# Mutations in a minibinder against a viral tRNA-specific adenosine deaminase

The target was a viral tRNA-specific adenosine deaminase.

Target sequence: MSRVIGALDWGSMNIKPEQTSQYKWDKRFIQMAHLVKGWSKDERKVGAVIVQDRKIIGMGYNGFPSKVLDQPDRYASKDVKRGLIIHAELNAIFDVETKMLLEDATLYATRFPCNECMKALSQVRIGRIVSPPPEVDHPVWGESHKFSLLMMHESGITFTEMS

Starting binder sequence: MRLSRRARLYGRLLLRLLRRGPGLEFARHFQMAVLAEIDPEAAEAQRRENGLPSAEEAERFLEERRR

Structure prediction before any mutation:
Amino acid sequence: MSRVIGALDWGSMNIKPEQTSQYKWDKRFIQMAHLVKGWSKDERKVGAVIVQDRKIIGMGYNGFPSKVLDQPDRYASKDVKRGLIIHAELNAIFDVETKMLLEDATLYATRFPCNECMKALSQVRIGRIVSPPPEVDHPVWGESHKFSLLMMHESGITFTEMS
Amino acid sequence: MRLSRRARLYGRLLLRLLRRGPGLEFARHFQMAVLAEIDPEAAEAQRRENGLPSAEEAERFLEERRR
Repeated sequence: MSRVIGALDWGSMNIKPEQTSQYKWDKRFIQMAHLVKGWSKDERKVGAVIVQDRKIIGMGYNGFPSKVLDQPDRYASKDVKRGLIIHAELNAIFDVETKMLLEDATLYATRFPCNECMKALSQVRIGRIVSPPPEVDHPVWGESHKFSLLMMHESGITFTEMS
Repeated sequence: MRLSRRARLYGRLLLRLLRRGPGLEFARHFQMAVLAEIDPEAAEAQRRENGLPSAEEAERFLEERRR
């Protein structure tokens, strides 16, 4: 067996975490989000997939809007890139054909959503987020993640940590 | 994890060419192509239970759109 953990003797609990349907599907979809991030031209690649009923309903990676010229020099300039880039989570939301499908869906993202993306996720009533944990002590984006946690908590969005 | 080189290549090429996001049909074929590589039993169950494409249909769909 791939895991034997004495301190976490899952055998006494009847079901090991890696045997649950949710855990297995979360692993599969987070892997797909990692594939999607590879499409990004940004050095800091992020991928996202949105899932309803075990079916992907939208996916996205961080990149410029579709009609904006996708030139390498724009990615090389931090100010230009930041001014033009759309985050993976937001692109995934825009990829969904109707917003009613987003209600109670699960977002799988390769990074914890920033506060701007969490505004959109909360507004469309996403049900659950699966991503790496927030970094609330980070000197640059810690405050953004604190606001994301606030919105997530008040919106009733559940969180599953998975990298 | 060593995922299928074809699944990664097809997704990258097709999405790049479209530039607007793939839409539902592409997403379902992408999902099945990838799932068949990482967990064939789950892929077959999904095909049967949720009416999703077979691995062969998914690969053919992605290959046809690569051109």

All structures and binding outcomes here were computed, not measured.

## Design 1: p.Leu15Arg + p.Asn50Lys

We began in the binder's first helix, where Leu15 lay against target Trp39 and Tyr61, and its third, where Asn50 grazed target Asp53 and Arg54. With arginine and lysine in their places, predicted affinity rose, and this became the baseline.

Arg15 formed a salt bridge to target Asp70 and a hydrogen bond to the Trp39 backbone, despite the target's positive Lys41 nearby. Lys50 paired with Asp53. Complementary charges probably helped, though we could not divide the credit.

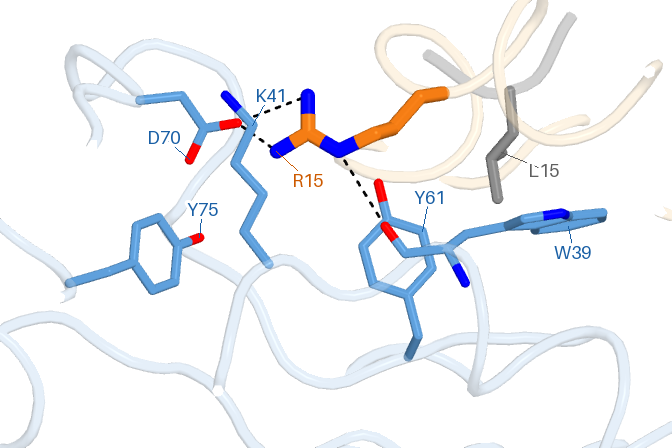
p.Leu15Arg, with the old side chain gray, the new one orange, and target residues including Trp39, Lys41 and Asp70 blue. The close-ups each come from a single predicted structure, whose polar contacts are dashed; the text counts only contacts that most of the models share.

## Design 2: p.Phe30Met + p.Leu52Trp

In the binder's second helix, Phe30 nestled among target Leu35, Val36, Trp39 and Met59, while binder loop residue Leu52 touched target Lys55. The pair was predicted to weaken binding greatly.

No reliable bound arrangement emerged. Flexible methionine may have filled the hydrophobic site less well than a ring, or tryptophan may have been too bulky for the loop.

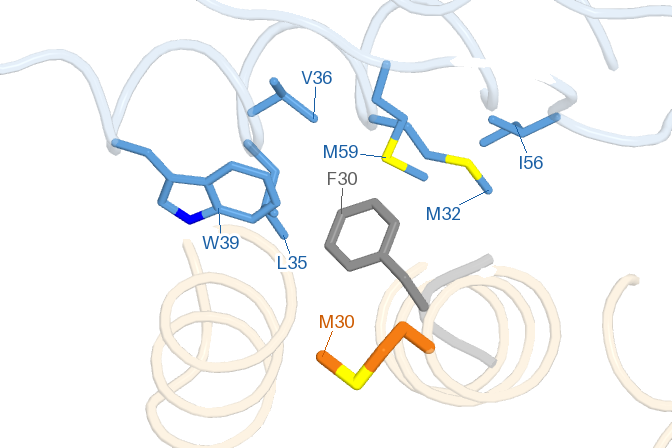
p.Phe30Met among target Leu35, Val36, Trp39 and Met59.

## Design 3: p.Met1Tyr + p.Phe30Ile

That same Phe30 next became isoleucine, while the binder's Met1, which brushed target Gln31, became tyrosine. This was a far poorer predicted binder.

Again the complex was too uncertain to interpret. Isoleucine is hydrophobic but short and branched, suggesting that shape mattered at position 30, although the tyrosine could have contributed.

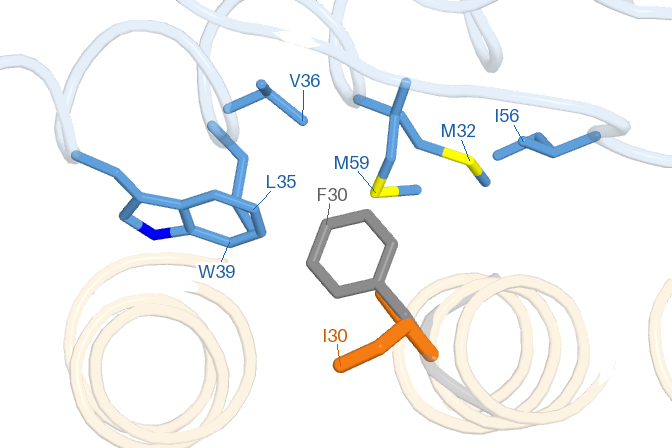
p.Phe30Ile facing target Leu35, Val36, Trp39 and Met59.

## Design 4: p.Arg19Ala + p.Phe30Tyr

Binder loop residue Arg19 hydrogen-bonded to the backbone of target Pro65, Ser66 and Val68 and paired with Asp70. It became alanine, while Phe30 gained a hydroxyl in its hydrophobic site. Predicted affinity fell sharply.

The binder could not be placed with confidence. Losing the arginine's bonds and burying a polar group were both plausible causes.

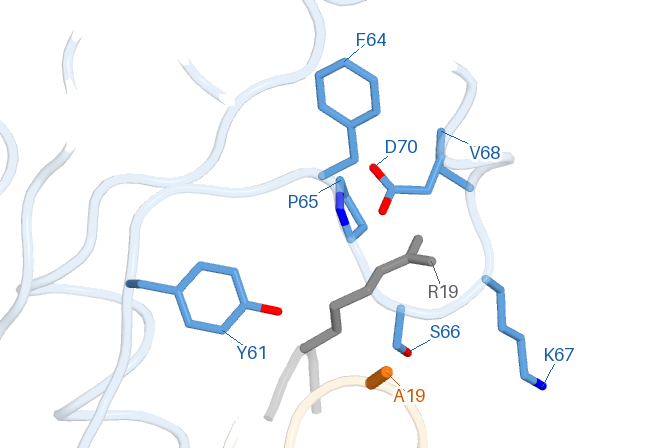
p.Arg19Ala overlaid on the earlier pose, near target Pro65, Ser66, Val68 and Asp70.

## Design 5: p.Met1His + p.Arg6Leu

At the binder's N terminus, Met1 only skimmed target Gln31, and Arg6, in the first helix, had no lasting partner on the target. These mutations were predicted to be advantageous and joined the baseline.

Neither new residue held a contact. Binder Lys50 now touched target Lys55, while binder Arg19 lost some interactions. The contacts did not explain the gain.

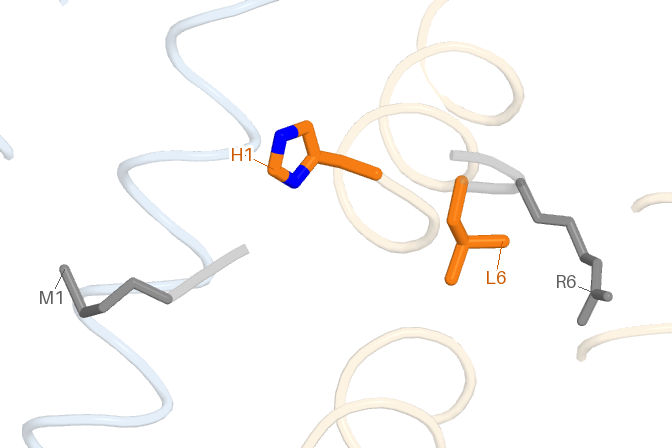
p.Met1His + p.Arg6Leu, with the old binder overlaid on the new pose and no target residue close enough to draw.

## Design 6: p.Arg19Glu + p.Val34Met

Binder Arg19 now bonded to the backbone of target Ser66 and Lys67, and Val34, in the second helix, rested on target Met32 and Leu35. Replacing both was expected to reduce affinity substantially.

Glu19 scarcely reached Ser66, Met34 kept only Leu35, and binder Arg15 lost its bond to target Trp39, though it regained Asp70. Glutamate cannot donate hydrogen bonds as arginine does, and methionine may have fitted less neatly than valine.

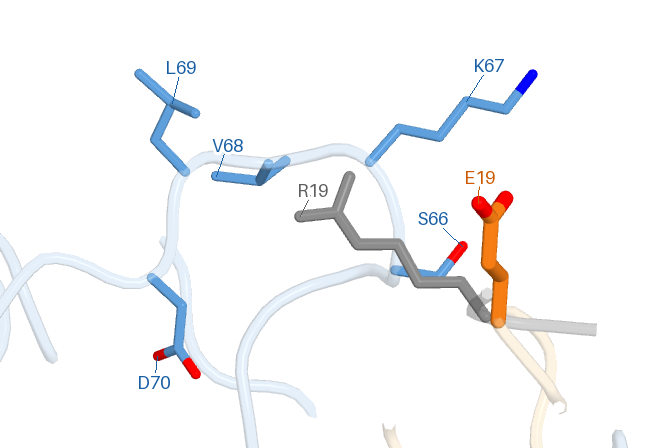
p.Arg19Glu beside target Ser66, Lys67 and Asp70.

## Design 7: p.Leu9Asp + p.Gly23Ser

Leu9, in the binder's first helix, made no persistent target contact, and Gly23, opening the second, grazed target Asp95. The result was a better predicted binder, which became the baseline.

Neither Asp9 nor Ser23 engaged the target steadily, so the interface offered no explanation. Perhaps they favored the binder's own fold, since serine often suits the start of a helix.

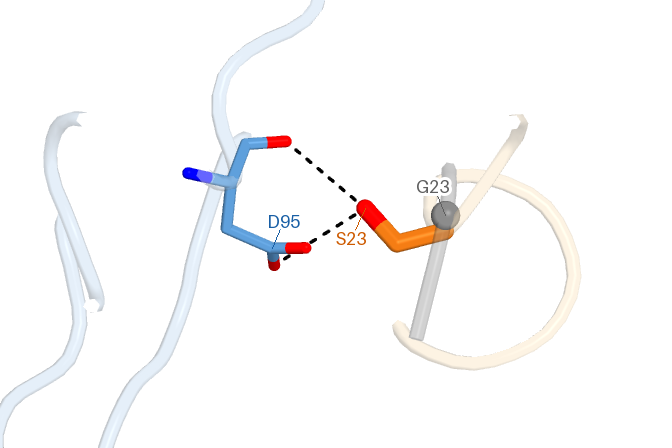
p.Gly23Ser near target Asp95.

## Design 8: p.Leu35Val + p.Ala42Glu

The binder's own Leu35, in the second helix, lay across target Trp25, Arg28 and Met32. Its Ala42, in the third, also met Trp25. Here predicted affinity dropped steeply.

Val35 reached only Trp25, while Glu42 touched Trp25 and Arg28 without forming a salt bridge. The shorter valine probably left the patch underfilled, though glutamate may also have been unwelcome beside the ring.

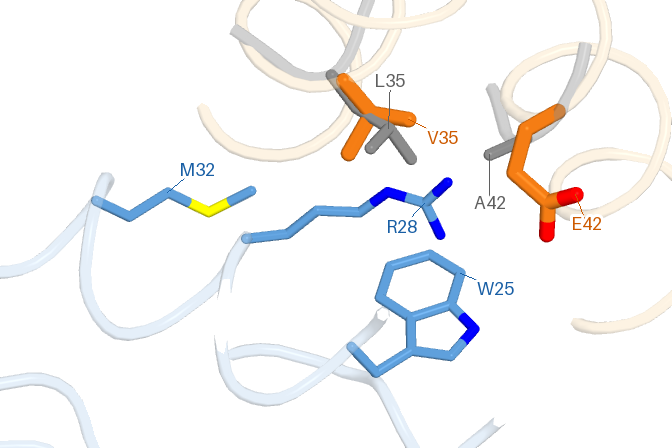
p.Leu35Val + p.Ala42Glu against target Trp25, Arg28 and Met32.

## Design 9: p.Ser23Asp + p.Leu35Glu

Acidic residues replaced binder Ser23, which had no stable contact, and binder Leu35, on target Trp25, Arg28 and Met32. The combination was predicted to be severely damaging.

There was no dependable complex to inspect. A likely cost was putting a charge into largely hydrophobic packing, even with the target's Arg28 close by.

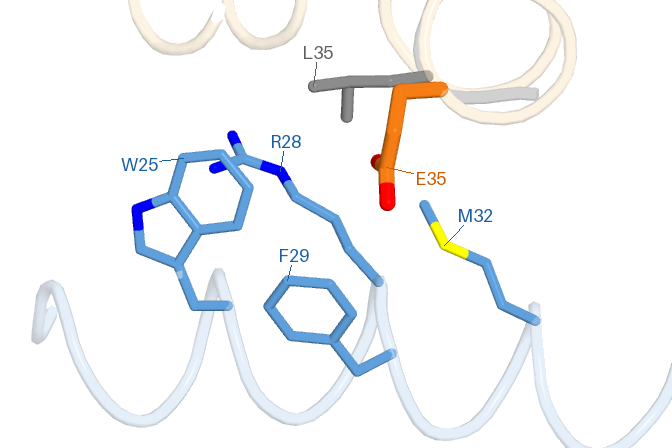
p.Leu35Glu overlaid on the earlier pose, among target Trp25, Arg28, Phe29 and Met32.

## Design 10: p.Phe26Val + p.Lys50Asn

Phe26, in the binder's second helix, leaned on target Trp39 and Met59. Binder Lys50 paired with target Asp53 and touched Lys55. Shrinking the first and reverting the second was predicted to weaken binding.

Val26 lost steady contact, and Asn50 made a hydrogen bond to the Asp53 backbone in place of the salt bridge. Either loss could have accounted for the decline.

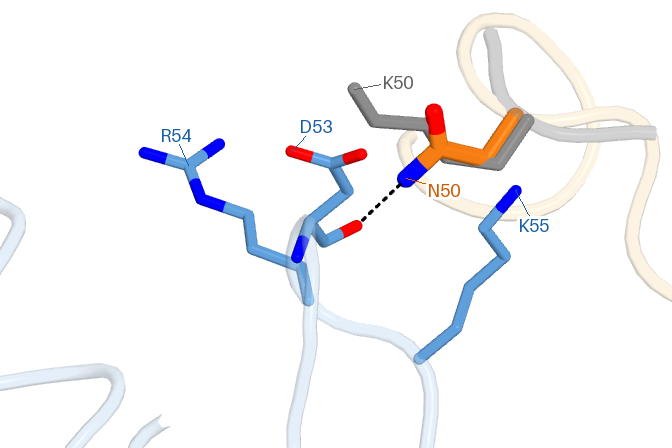
p.Lys50Asn beside target Asp53, Arg54 and Lys55.

## Design 11: p.Arg15His + p.Val34Phe

Rings replaced binder Arg15, which bonded to the backbone of target Trp39, and binder Val34, which sat on target Met32 and Leu35. Predicted affinity fell.

His15 held no contact. Phe34 spread onto target Arg28 and Gln31 as well, but neighboring binder Leu35 lost Met32, and binder Ile38 lost Gln31. The larger side chain may have gained its contacts at its neighbors' expense.

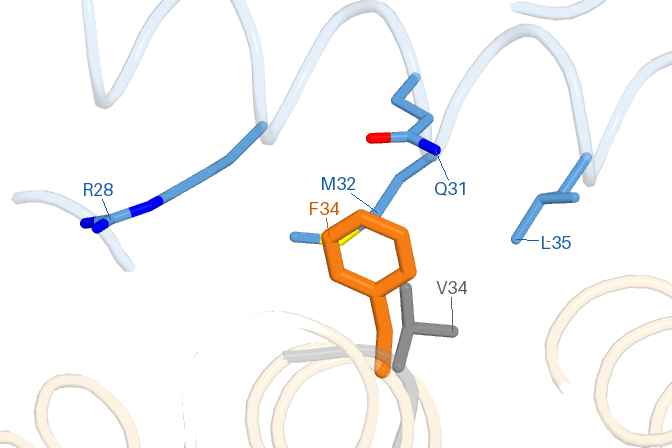
p.Val34Phe facing target Arg28, Gln31, Met32 and Leu35.

## Design 12: p.Tyr10Arg + p.Lys50His

Tyr10, in the binder's first helix, lay against target Trp39, while binder Lys50 held its salt bridge to target Asp53. Mutating them gave a poorer predicted binder.

Arg10 only brushed Trp39, and His50 hardly reached target Asp53 or Lys55. Binder Ala7 and Phe30 also slipped off target Leu35. Looser packing may have hurt, and histidine, shorter and mostly neutral, was probably a weak substitute for lysine.

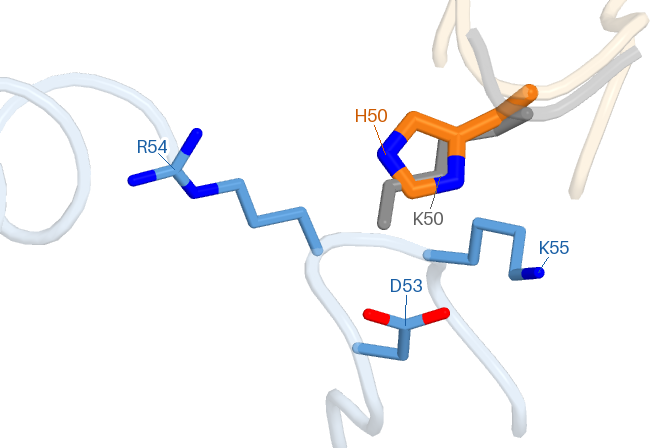
p.Lys50His near target Asp53, Arg54 and Lys55.

## Design 13: p.Leu24His + p.Leu52Val

Early in the binder's second helix, Leu24 touched target Ile57 and Glu97, while binder Leu52 met target Lys55. These mutations were expected to reduce affinity.

Both positions kept their partners, and His24 added a hydrogen bond to the Ile57 backbone. Binder Glu49 paired with Lys55, but binder Lys50 lost target Asp53. That exchange may have been unfavorable, though the contacts gave no clear answer.

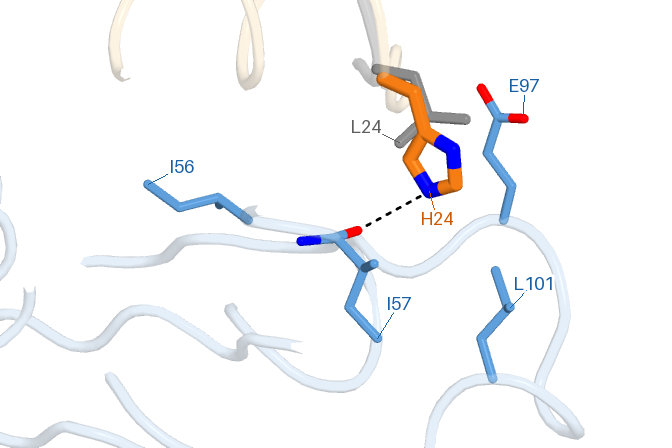
p.Leu24His beside target Ile57 and Glu97.

## Design 14: p.Arg15Leu + p.Asp39Ser

Binder Arg15, bonded to the backbone of target Trp39, returned to leucine. Binder loop residue Asp39, paired with target Arg28, became serine. A large fall in predicted affinity followed.

No trustworthy pose was found. Because the starting binder had formed an interface with Leu15, suspicion fell on removing the Asp39 salt bridge, or on losing both polar links together.

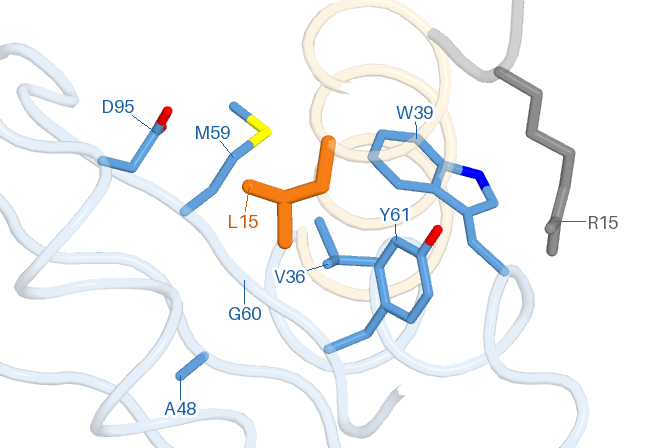
p.Arg15Leu overlaid on the earlier pose, near target Trp39, Met59 and Tyr61.

## Design 15: p.Ala27Thr + p.Gln31Met

In the binder's second helix, Ala27 lightly touched target Ile56 and Met59. A turn along, Gln31 fitted against target Phe29, Met32 and Ile56 and hydrogen-bonded to the backbone of Arg54 and Ile56. The changes were predicted to weaken binding markedly.

Thr27 settled against Ile56 and Met59, but Met31 lost Phe29 and the backbone bonds, and binder Phe26 left target Trp39. Methionine's packing apparently could not replace glutamine's amide, although threonine may have shared the blame.

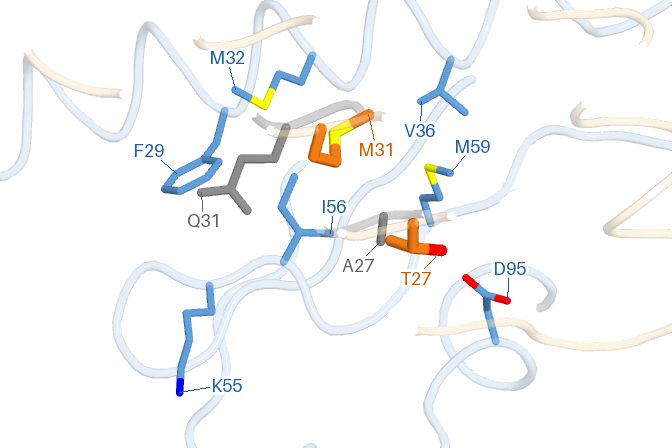
p.Ala27Thr + p.Gln31Met among target Phe29, Met32, Ile56 and Met59.

## Design 16: p.Gln31Arg + p.Glu49Gln

Binder Gln31, with those same backbone bonds, became arginine. Glu49, in the binder's third helix and without a regular target partner, became glutamine. This was predicted to be highly damaging.

The bound geometry remained unresolved. Arginine can donate hydrogen bonds, but was perhaps too long for this site and poorly matched to the target's positive Arg54 and Lys55.

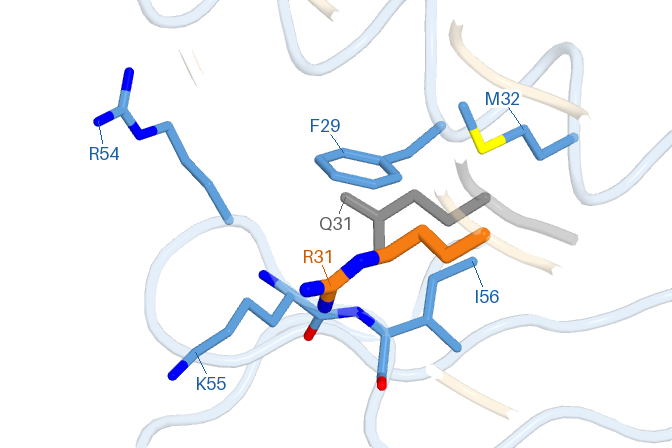
p.Gln31Arg overlaid on the earlier pose, near target Phe29, Arg54, Lys55 and Ile56.

## Design 17: p.Pro22Lys + p.Leu35Phe

Binder loop residue Pro22 had no sustained contact, while binder Leu35 covered target Trp25, Arg28 and Met32. With lysine and phenylalanine there, predicted affinity declined.

Lys22 grazed target Glu97. Phe35 kept leucine's partners and added target Phe29, but binder Gln31 lost both Phe29 and its bond to the backbone of target Arg54. The ring may have crowded the glutamine.

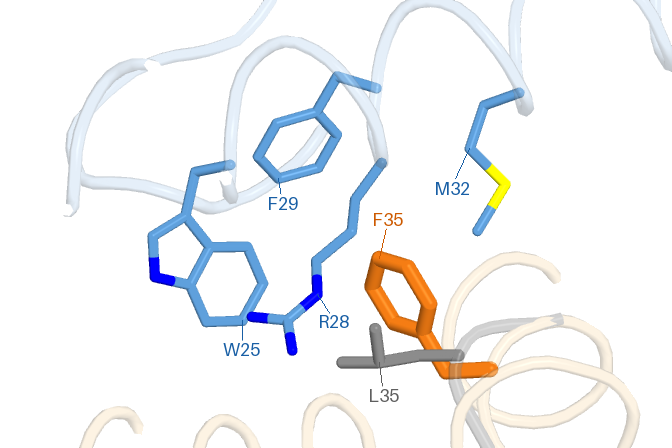
p.Leu35Phe against target Trp25, Arg28, Phe29 and Met32.

## p.Met1His + p.Arg6Leu + p.Leu9Asp + p.Leu15Arg + p.Gly23Ser + p.Asn50Lys

Design 7, which also carried the mutations of designs 1 and 5, ranked highest. It was a far better predicted binder than the start, with a confidently modelled interface.

Final binder sequence: HRLSRLARDYGRLLRRLLRRGPSLEFARHFQMAVLAEIDPEAAEAQRREKGLPSAEEAERFLEERRR

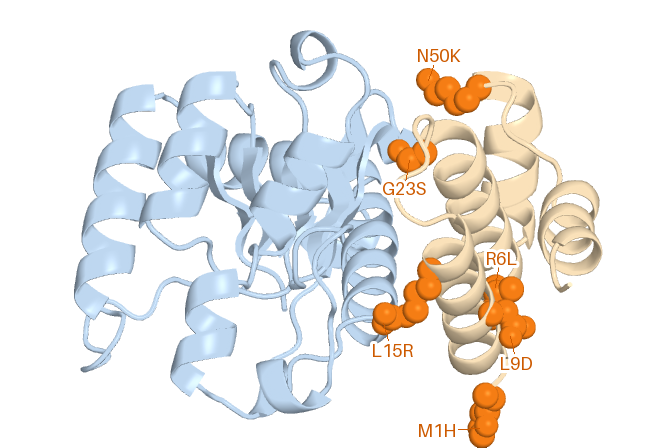
The final complex, with the target pale blue, the binder pale orange, and side chains that differ from the start as orange spheres.

## What this target wanted from a binder

Since mutations came in pairs, preferences at single positions remained inferences. The predictions favored a closely fitted second helix in the binder: aromatic Phe26 and Phe30 against target Trp39 and Met59, compact Val34 on target Met32 and Leu35, and a leucine at binder position 35 spanning target Trp25, Arg28 and Met32. Amid these hydrophobic groups, they favored Gln31, whose amide could bond to the target backbone at Arg54 and Ile56.

Around that core, they favored binder Tyr10 and Arg15 at target Trp39, leucines at binder positions 24 and 52, and salt bridges from binder Asp39 to target Arg28 and from binder Lys50 to target Asp53.

They disfavored designs that replaced binder Phe30 or Gln31, removed Arg19, enlarged Val34, or made Leu35 smaller, larger or charged. Added contacts did not raise predicted affinity when existing packing, backbone bonds or salt bridges in that core and its rim were lost in exchange.